How can a nanobody grip a surface where oily side chains lie among polar backbone groups? It has to cover the former without leaving the latter cut off from water and unpaired. That was the problem posed by a site on a GCN5-related N-acetyltransferase from Shewanella. All structures here were computed, and every shift in binding came from prediction, with no experiment behind it.

The target sequence: MANNLEKYTSATQTLCASFTLENAYISPLITADIAALKAIGMHPDIWRFARFPKETTDAFDCYLKRVLSEPNSLLFTIRCGSTHKAIGFTRLKNINLAEKRAEIGTWLTGEYQGKKLNRYIKQQVLKVGFNILQLDEIYCYVTENNQPSIKSLLAFGFQIDANKQRLSPTQKGLLEIPQHYIFITAAQFNSLNKP

The starting nanobody: QVQLVESVGGLVQPGDSLRLSCAASGPTFRLYSMAWFRQVPGKEREFVSHIISDGRTKYADSVEGRFTISRDSAKRTVYLQMNTLAPEDTAAYYCAAVLNFTIIFEKPEQFTSWGQGTLVTVSS

Predicted structure:
Amino acid sequence: MANNLEKYTSATQTLCASFTLENAYISPLITADIAALKAIGMHPDIWRFARFPKETTDAFDCYLKRVLSEPNSLLFTIRCGSTHKAIGFTRLKNINLAEKRAEIGTWLTGEYQGKKLNRYIKQQVLKVGFNILQLDEIYCYVTENNQPSIKSLLAFGFQIDANKQRLSPTQKGLLEIPQHYIFITAAQFNSLNKP
Amino acid sequence: QVQLVESVGGLVQPGDSLRLSCAASGPTFRLYSMAWFRQVPGKEREFVSHIISDGRTKYADSVEGRFTISRDSAKRTVYLQMNTLAPEDTAAYYCAAVLNFTIIFEKPEQFTSWGQGTLVTVSS
Repeated sequence: MANNLEKYTSATQTLCASFTLENAYISPLITADIAALKAIGMHPDIWRFARFPKETTDAFDCYLKRVLSEPNSLLFTIRCGSTHKAIGFTRLKNINLAEKRAEIGTWLTGEYQGKKLNRYIKQQVLKVGFNILQLDEIYCYVTENNQPSIKSLLAFGFQIDANKQRLSPTQKGLLEIPQHYIFITAAQFNSLNKP
Repeated sequence: QVQLVESVGGLVQPGDSLRLSCAASGPTFRLYSMAWFRQVPGKEREFVSHIISDGRTKYADSVEGRFTISRDSAKRTVYLQMNTLAPEDTAAYYCAAVLNFTIIFEKPEQFTSWGQGTLVTVSS
């Protein structure tokens, strides 16, 4: 029974589930993931900092359809390391190979809501952009009120370019919220991995 | 930016076969999905087939069973094998590409790189 110890070890991976967030990984988003991602996206907490109103019942479906149909985007499912279940997605979008730039975006499940983008997930997406696509810069726009994301990005090594701040283009309400332009260069990313 | 160059089309008889190729230049071919569209003058560009980098494919109903899309990553080339050609298949055929490995696209506006097109004529 060569596999009995391995099955016992797999069963004890429930204790290793607490390490799944630290060992979460990305893989290409496939059609089979869409139903799981829709279920995750319907959770109200994921929309706290969203660019569209929470009160529209189909807003996430519309968002996901738009994201899936956008050109020059690479979409990745974020998976739990021990169960391999979808727990979110991330992407490189607005990929411009001539300017060597792309935008990063990440959405995590409600049970991971309020947790920062896992450092390991950011490293994997940045490796795709910098090592495979040979980009020079990866950026995102983060609304001013999303302090957890801003702090997580700065702690990773991203920087704010105050000259590229913009207002949210699709905000409901009286005032648009400023969005910080937060970026990292290939050189900065490579220096983070040196001794 | 990927650049796409289709092979020369041709004039063929009904029932004949023809194979089109589309060579892609530029980095990261594996991250592109590739498609064929066709257009008869005065009509909208019509979806023919799409292949994602992992080999998943889709065909328009009008060509399914007769046409086969395939890709060769080593040669950075996508192919369209067209069998049992009929006069209704007469069109300019266009190769298209987009950075995508997730889902099948069928609408022309979803593709960001296009070949110049090649004419296939099936004469009666």

Residues are numbered sequentially along each chain, without an antibody numbering scheme. At the start, CDR3 supplied most of the interface. Its Leu99 lay against the target's Asn72 and Ile95, Phe101 covered target strand residues Pro28, Leu74, Leu75 and Phe76, and Ile103 and Phe105 met the target helix around Leu68. Each round mutated the best design so far, called the template.

In round 1, Thr102→Tyr in CDR3 was predicted to bind far more weakly than the template. Threonine had rested against the target's Leu29 and hydrogen-bonded to its backbone. With tyrosine, no reliable binding pose emerged. Both residues carry a hydroxyl, but tyrosine holds it beyond a large ring, probably too far out for this space.

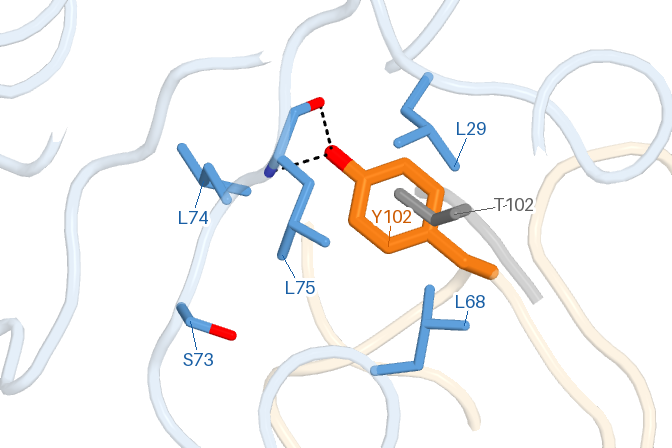
Thr102→Tyr is shown near target Leu29, Leu68 and Leu75, with the old side chain gray, the new one orange and target residues blue. These views use one predicted model apiece and draw its polar contacts as dashes; a bond that most other predictions lack is treated as absent in the text.

Round 2 tried Leu99→Tyr, which underperformed heavily in silico. Leucine had fitted against the target's loop residues Asn72 and Ile95, whereas the variant could not be placed with confidence. A flat, hydroxyl-tipped ring may have been a poor substitute for a branched hydrocarbon.

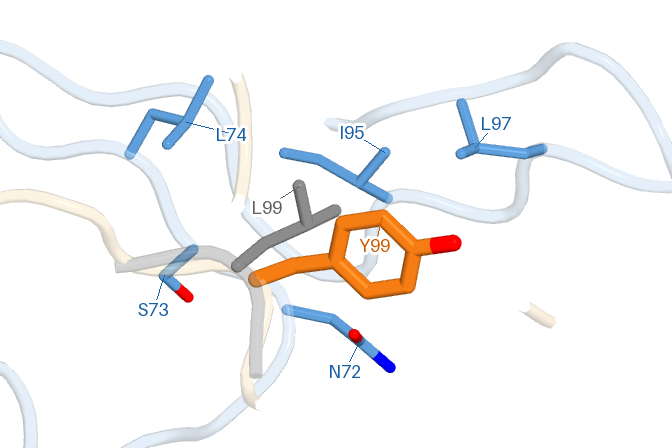
Leu99→Tyr is overlaid on the template's pose beside target Asn72, Leu74 and Ile95.

With Asn100→Phe in round 3, predicted binding was much weaker. This CDR3 asparagine had only grazed the target's Ser73 and Leu74, so its contacts did not explain why the variant lacked a dependable pose. Perhaps the ring disturbed the shape of the loop.

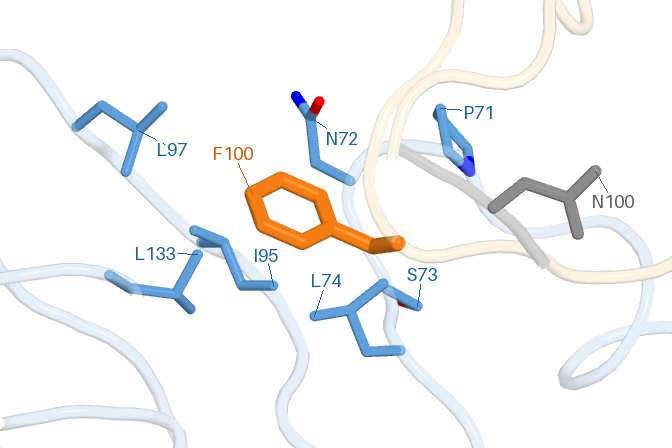
Asn100→Phe is laid onto the template's pose near target Asn72, Ser73 and Leu74.

Round 4 combined Thr28→Gly/Thr102→Gly and greatly underperformed the template in silico. The mutations removed a CDR1 side chain that had touched target Leu133 and the CDR3 side chain beside target Leu29, and no convincing complex remained. Lost packing or glycine's flexibility could have been responsible, at either position.

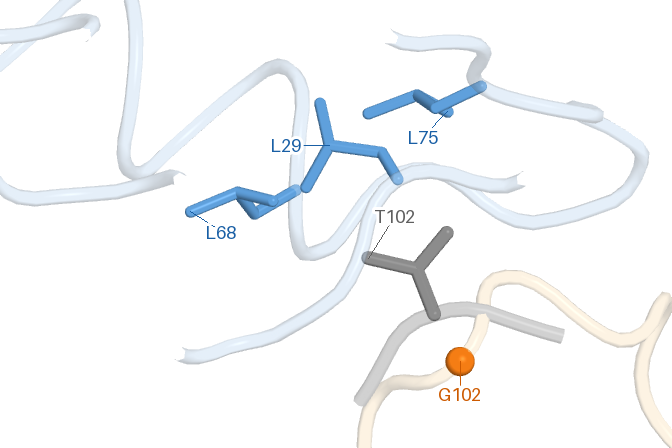
Thr102→Gly is superimposed on the template's pose beside target Leu29, Leu68 and Leu75.

In round 5, Ile103→Asn was predicted to bind more tightly. Isoleucine had simply leaned on the target's Leu68, while asparagine hydrogen-bonded to that residue's backbone. Carbonyls near the end of a helix often lack partners, which may be why an amide suited this spot.

Elsewhere, binder Leu99 gained packing against target Leu74, binder Asn100 bonded to the backbone of target Glu70, and the backbone of binder Arg30 bonded to target Tyr8. The benefit may therefore have included a wider settling of the interface. This variant became the template.

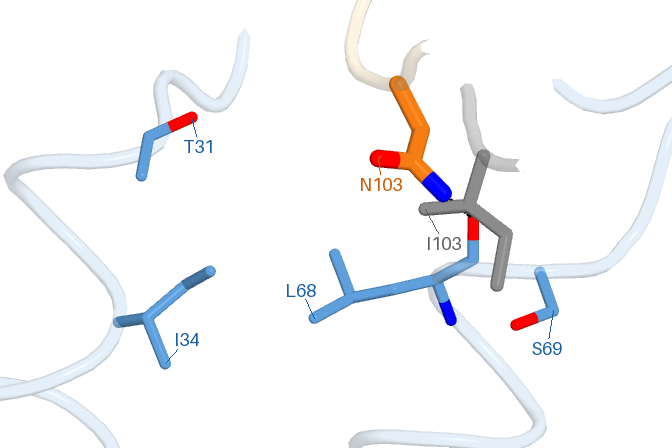
Ile103→Asn is shown with target Thr31, Ile34, Leu68 and Ser69.

Round 6 paired Thr28→Leu/Thr102→Ser and outperformed the template in silico. In CDR1, Thr28 had by now only skimmed the target's helical Ile132 and Leu133; the longer, nonpolar leucine nestled against both. Serine preserved threonine's packing and hydrogen bond at target Leu29. Contacts from binder Arg30 and Phe101 to target Tyr8 disappeared, as did that from binder Leu31 to target Leu133.

Better coverage of the oily helix patch was a plausible cause, but neither mutation was tested alone. Both were carried forward.

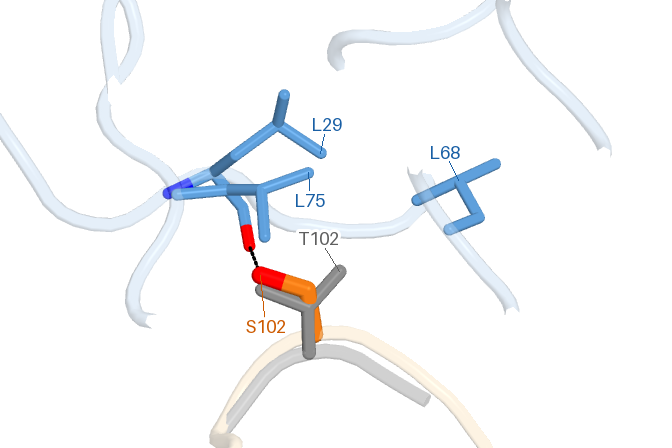
Thr102→Ser appears beside target Leu29, Leu68 and Leu75.

Tyr32→Arg/Leu99→Pro, in round 7, was predicted to bind far more weakly, and its pose was uncertain. Tyr32 in CDR1 had merely brushed target Leu97. Leu99, however, had packed against target Leu74 and Ile95 and formed backbone-to-backbone hydrogen bonds with target Asn72 and Ser73. Proline lacks a backbone NH and restricts the chain, so it could have broken that pairing, although the new charge at binder position 32 may also have mattered.

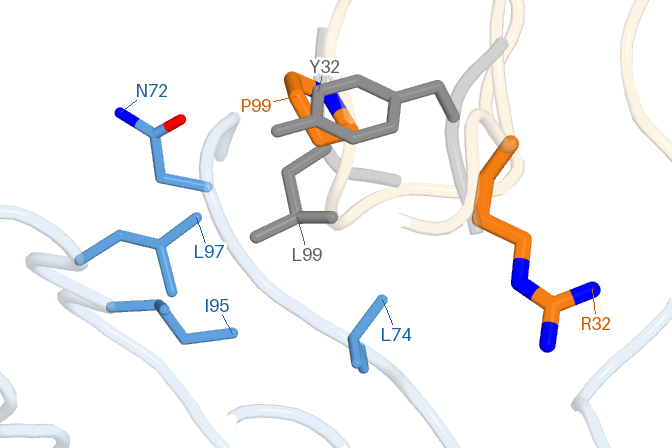
Tyr32→Arg/Leu99→Pro is overlaid on the template's pose near target Asn72, Leu74, Ile95 and Leu97.

Round 8 introduced Ser102→Tyr, which underperformed by a wide margin in silico. Serine's hydrogen bond to the backbone of target Leu29 gave way to a complex that could not be modelled reliably. Tyrosine had now fared badly here in two templates, strengthening the inference that room was limited.

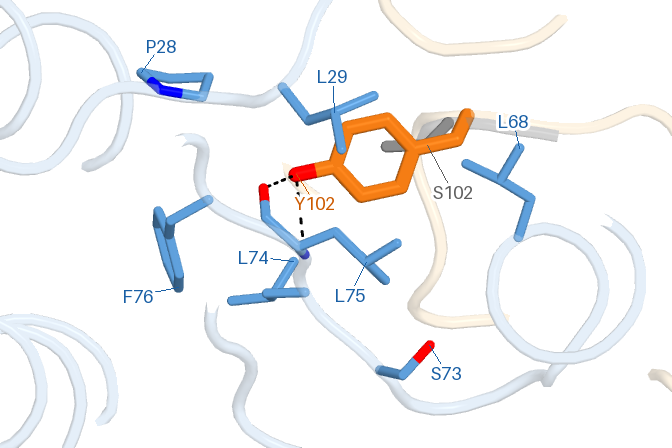
Ser102→Tyr is shown among target Pro28, Leu29, Leu68 and Leu75.

In round 9, Leu99→Phe made predicted binding much weaker. No trustworthy pose replaced leucine's fit against target Leu74 and Ile95. Because phenylalanine has no hydroxyl, tyrosine's polarity was unlikely to be the whole explanation for round 2. Shape seemed to matter as well.

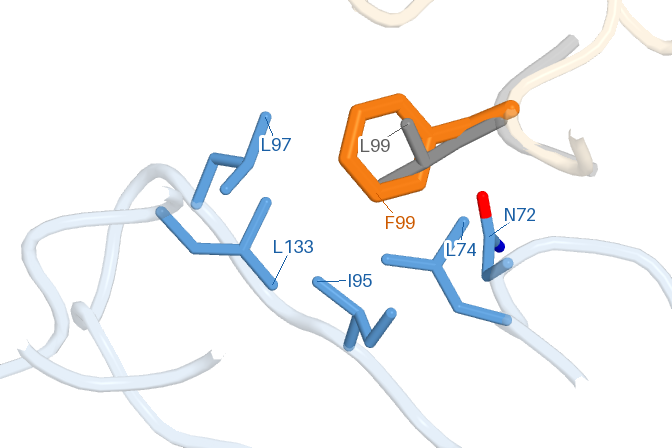
Leu99→Phe is shown with target Asn72, Leu74, Ile95 and Leu97.

Round 10 made Asp54→Glu in CDR2 and performed about as well as the template in silico. Aspartate had scarcely reached target Ile30. Glutamate, one methylene longer, packed against it and hydrogen-bonded to both the backbone and side chain of target Thr31, while binder Leu99 picked up target Leu97. The cost of ordering a flexible, charged side chain and stripping its water may have cancelled these gains. The template kept aspartate.

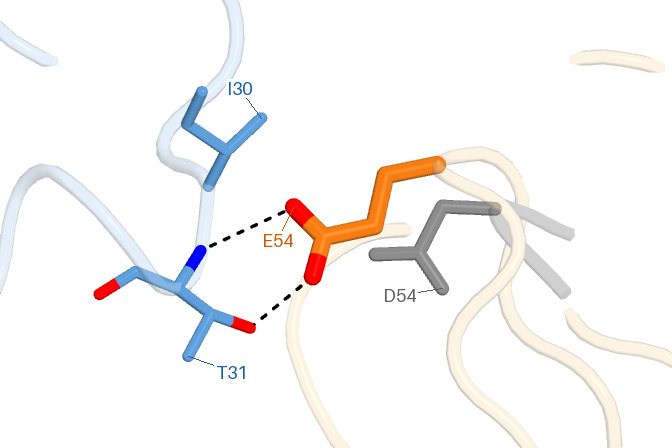
Asp54→Glu appears next to target Ile30 and Thr31.

Phe105→Arg, in round 11, was predicted to bind much more weakly. The CDR3 ring had rested on target Ser69, and the arginine variant found no well-defined pose. A long, charged chain presumably could not reproduce the ring's broad nonpolar face.

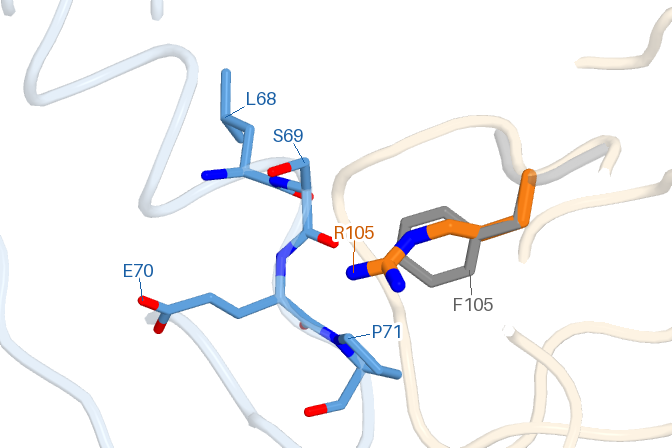
Phe105→Arg is laid onto the template's pose beside target Leu68, Ser69, Glu70 and Pro71.

Round 12 changed CDR1 with Leu28→Trp/Leu31→Val and underperformed severely in silico. Tryptophan touched target Ile132 but lost Leu133, while valine maintained the contact with target Leu74. In CDR3, Leu99 traded packing on target Leu74 for Asn72 and Leu97, and Asn100 lost its hydrogen bond to target Ser73. The bulky indole may have shifted the neighbouring loop, but the smaller valine could also have contributed.

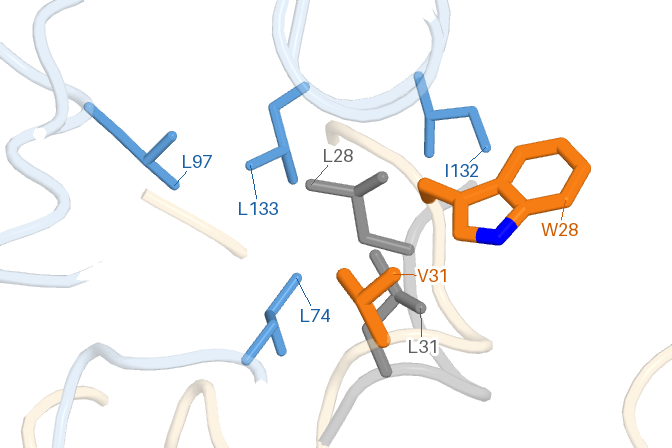
Leu28→Trp/Leu31→Val is shown with target Leu74, Leu97, Ile132 and Leu133.

In round 13, Ser102→Asn left predicted binding essentially unchanged. Asparagine retained the hydrogen bond to the backbone of target Leu29, added one to that of target Leu75, and packed against Leu75 instead of Leu29. Binder Leu99 exchanged target Leu74 for Leu97. The position thus appeared to tolerate a modestly larger polar residue without profiting from it, and serine stayed.

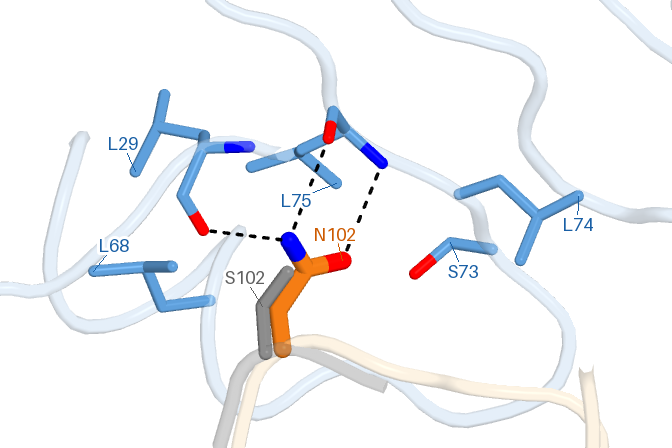
Ser102→Asn appears among target Leu29, Leu68 and Leu75.

Round 14 tested Phe105→Asn, which strongly underperformed in silico. With the ring that had covered target Ser69 gone, the binder again could not be positioned reliably. A small neutral amide had now fared poorly just as a long cation had, suggesting that the loss of the ring was the shared problem.

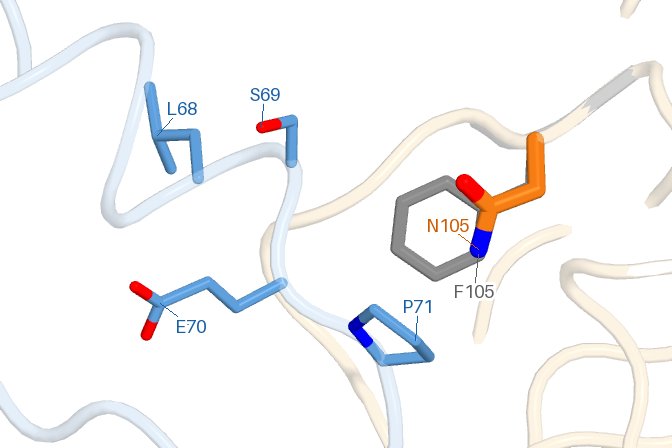
Phe105→Asn is superimposed on the template's pose near target Ser69, Glu70 and Pro71.

With Leu99→Asn in round 15, the nanobody was predicted to bind far more weakly and had no credible pose. Asparagine is close to leucine in shape and could in principle make the same backbone bonds. Its amide, however, was probably a poor partner for the hydrocarbon of target Leu74 and Ile95.

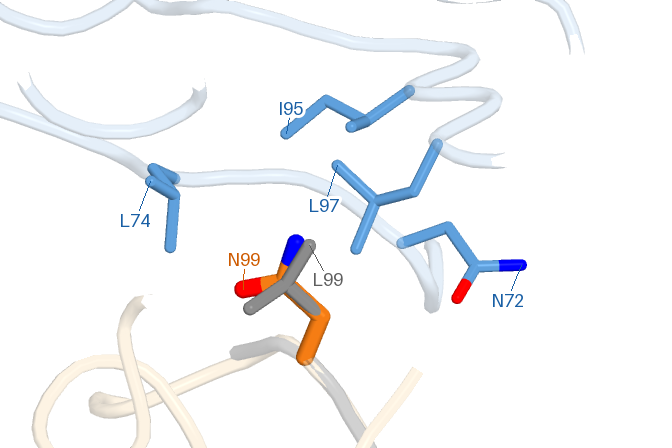
Leu99→Asn is overlaid on the template's pose beside target Asn72, Leu74, Ile95 and Leu97.

Round 16 tried Phe101→Tyr, which outperformed the template in silico. Phenylalanine had lain across target Pro28, Leu74 and Phe76. Tyrosine kept the first two contacts, packed against Leu75 in place of Phe76, and hydrogen-bonded to the Leu75 backbone. It seemed to satisfy a polar group on the strand while preserving the aromatic cover.

Binder Asp54 also took over hydrogen bonding to target Thr31 from binder Arg56, binder Leu99 reached target Leu97, and binder Ser102 lost its packing on target Leu29 while keeping its hydrogen bond. The mutation was retained.

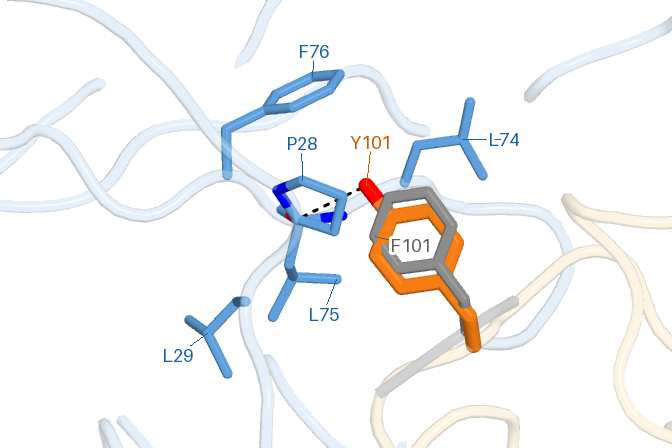
Phe101→Tyr is shown with target Pro28, Leu74, Leu75 and Phe76.

The best design overall carried Thr28→Leu/Phe101→Tyr/Thr102→Ser/Ile103→Asn. It was predicted to bind far more tightly than the starting nanobody, through a confidently modelled interface.

Its sequence: QVQLVESVGGLVQPGDSLRLSCAASGPLFRLYSMAWFRQVPGKEREFVSHIISDGRTKYADSVEGRFTISRDSAKRTVYLQMNTLAPEDTAAYYCAAVLNYSNIFEKPEQFTSWGQGTLVTVSS

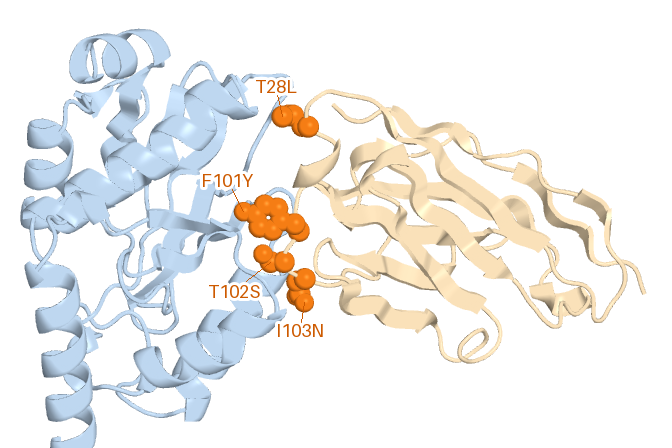
The whole final complex is shown with the target pale blue, the binder pale orange and the side chains that differ from the start as orange spheres.

For this target, the predictions favored a CDR3 that combined close packing with hydrogen bonds to the target's backbone. On the binder, that meant leucine at 99 against target Leu74, Ile95 and Leu97, and tyrosine at 101 across the strands. It also meant compact polar residues: asparagine at 100 toward target Glu70 and Ser73, serine or asparagine at 102 toward target Leu29, and asparagine at 103 toward target Leu68. Binder Phe105 covered the target from Ser69 to Pro71. Outside CDR3, leucine at 28, introduced together with Ser102, covered target Ile132 and Leu133, and either acidic residue served at 54.

The predictions disfavored aromatic rings at binder positions 99, 100 and 102, and polar replacements at 99 and 105. Glycines at 28 and 102, proline at 99 with arginine at 32, and tryptophan at 28 with valine at 31 were disfavored as pairs. Extra hydrogen bonds did not always improve predicted binding, and seemed most useful where the new side chain still fitted the space of the old one.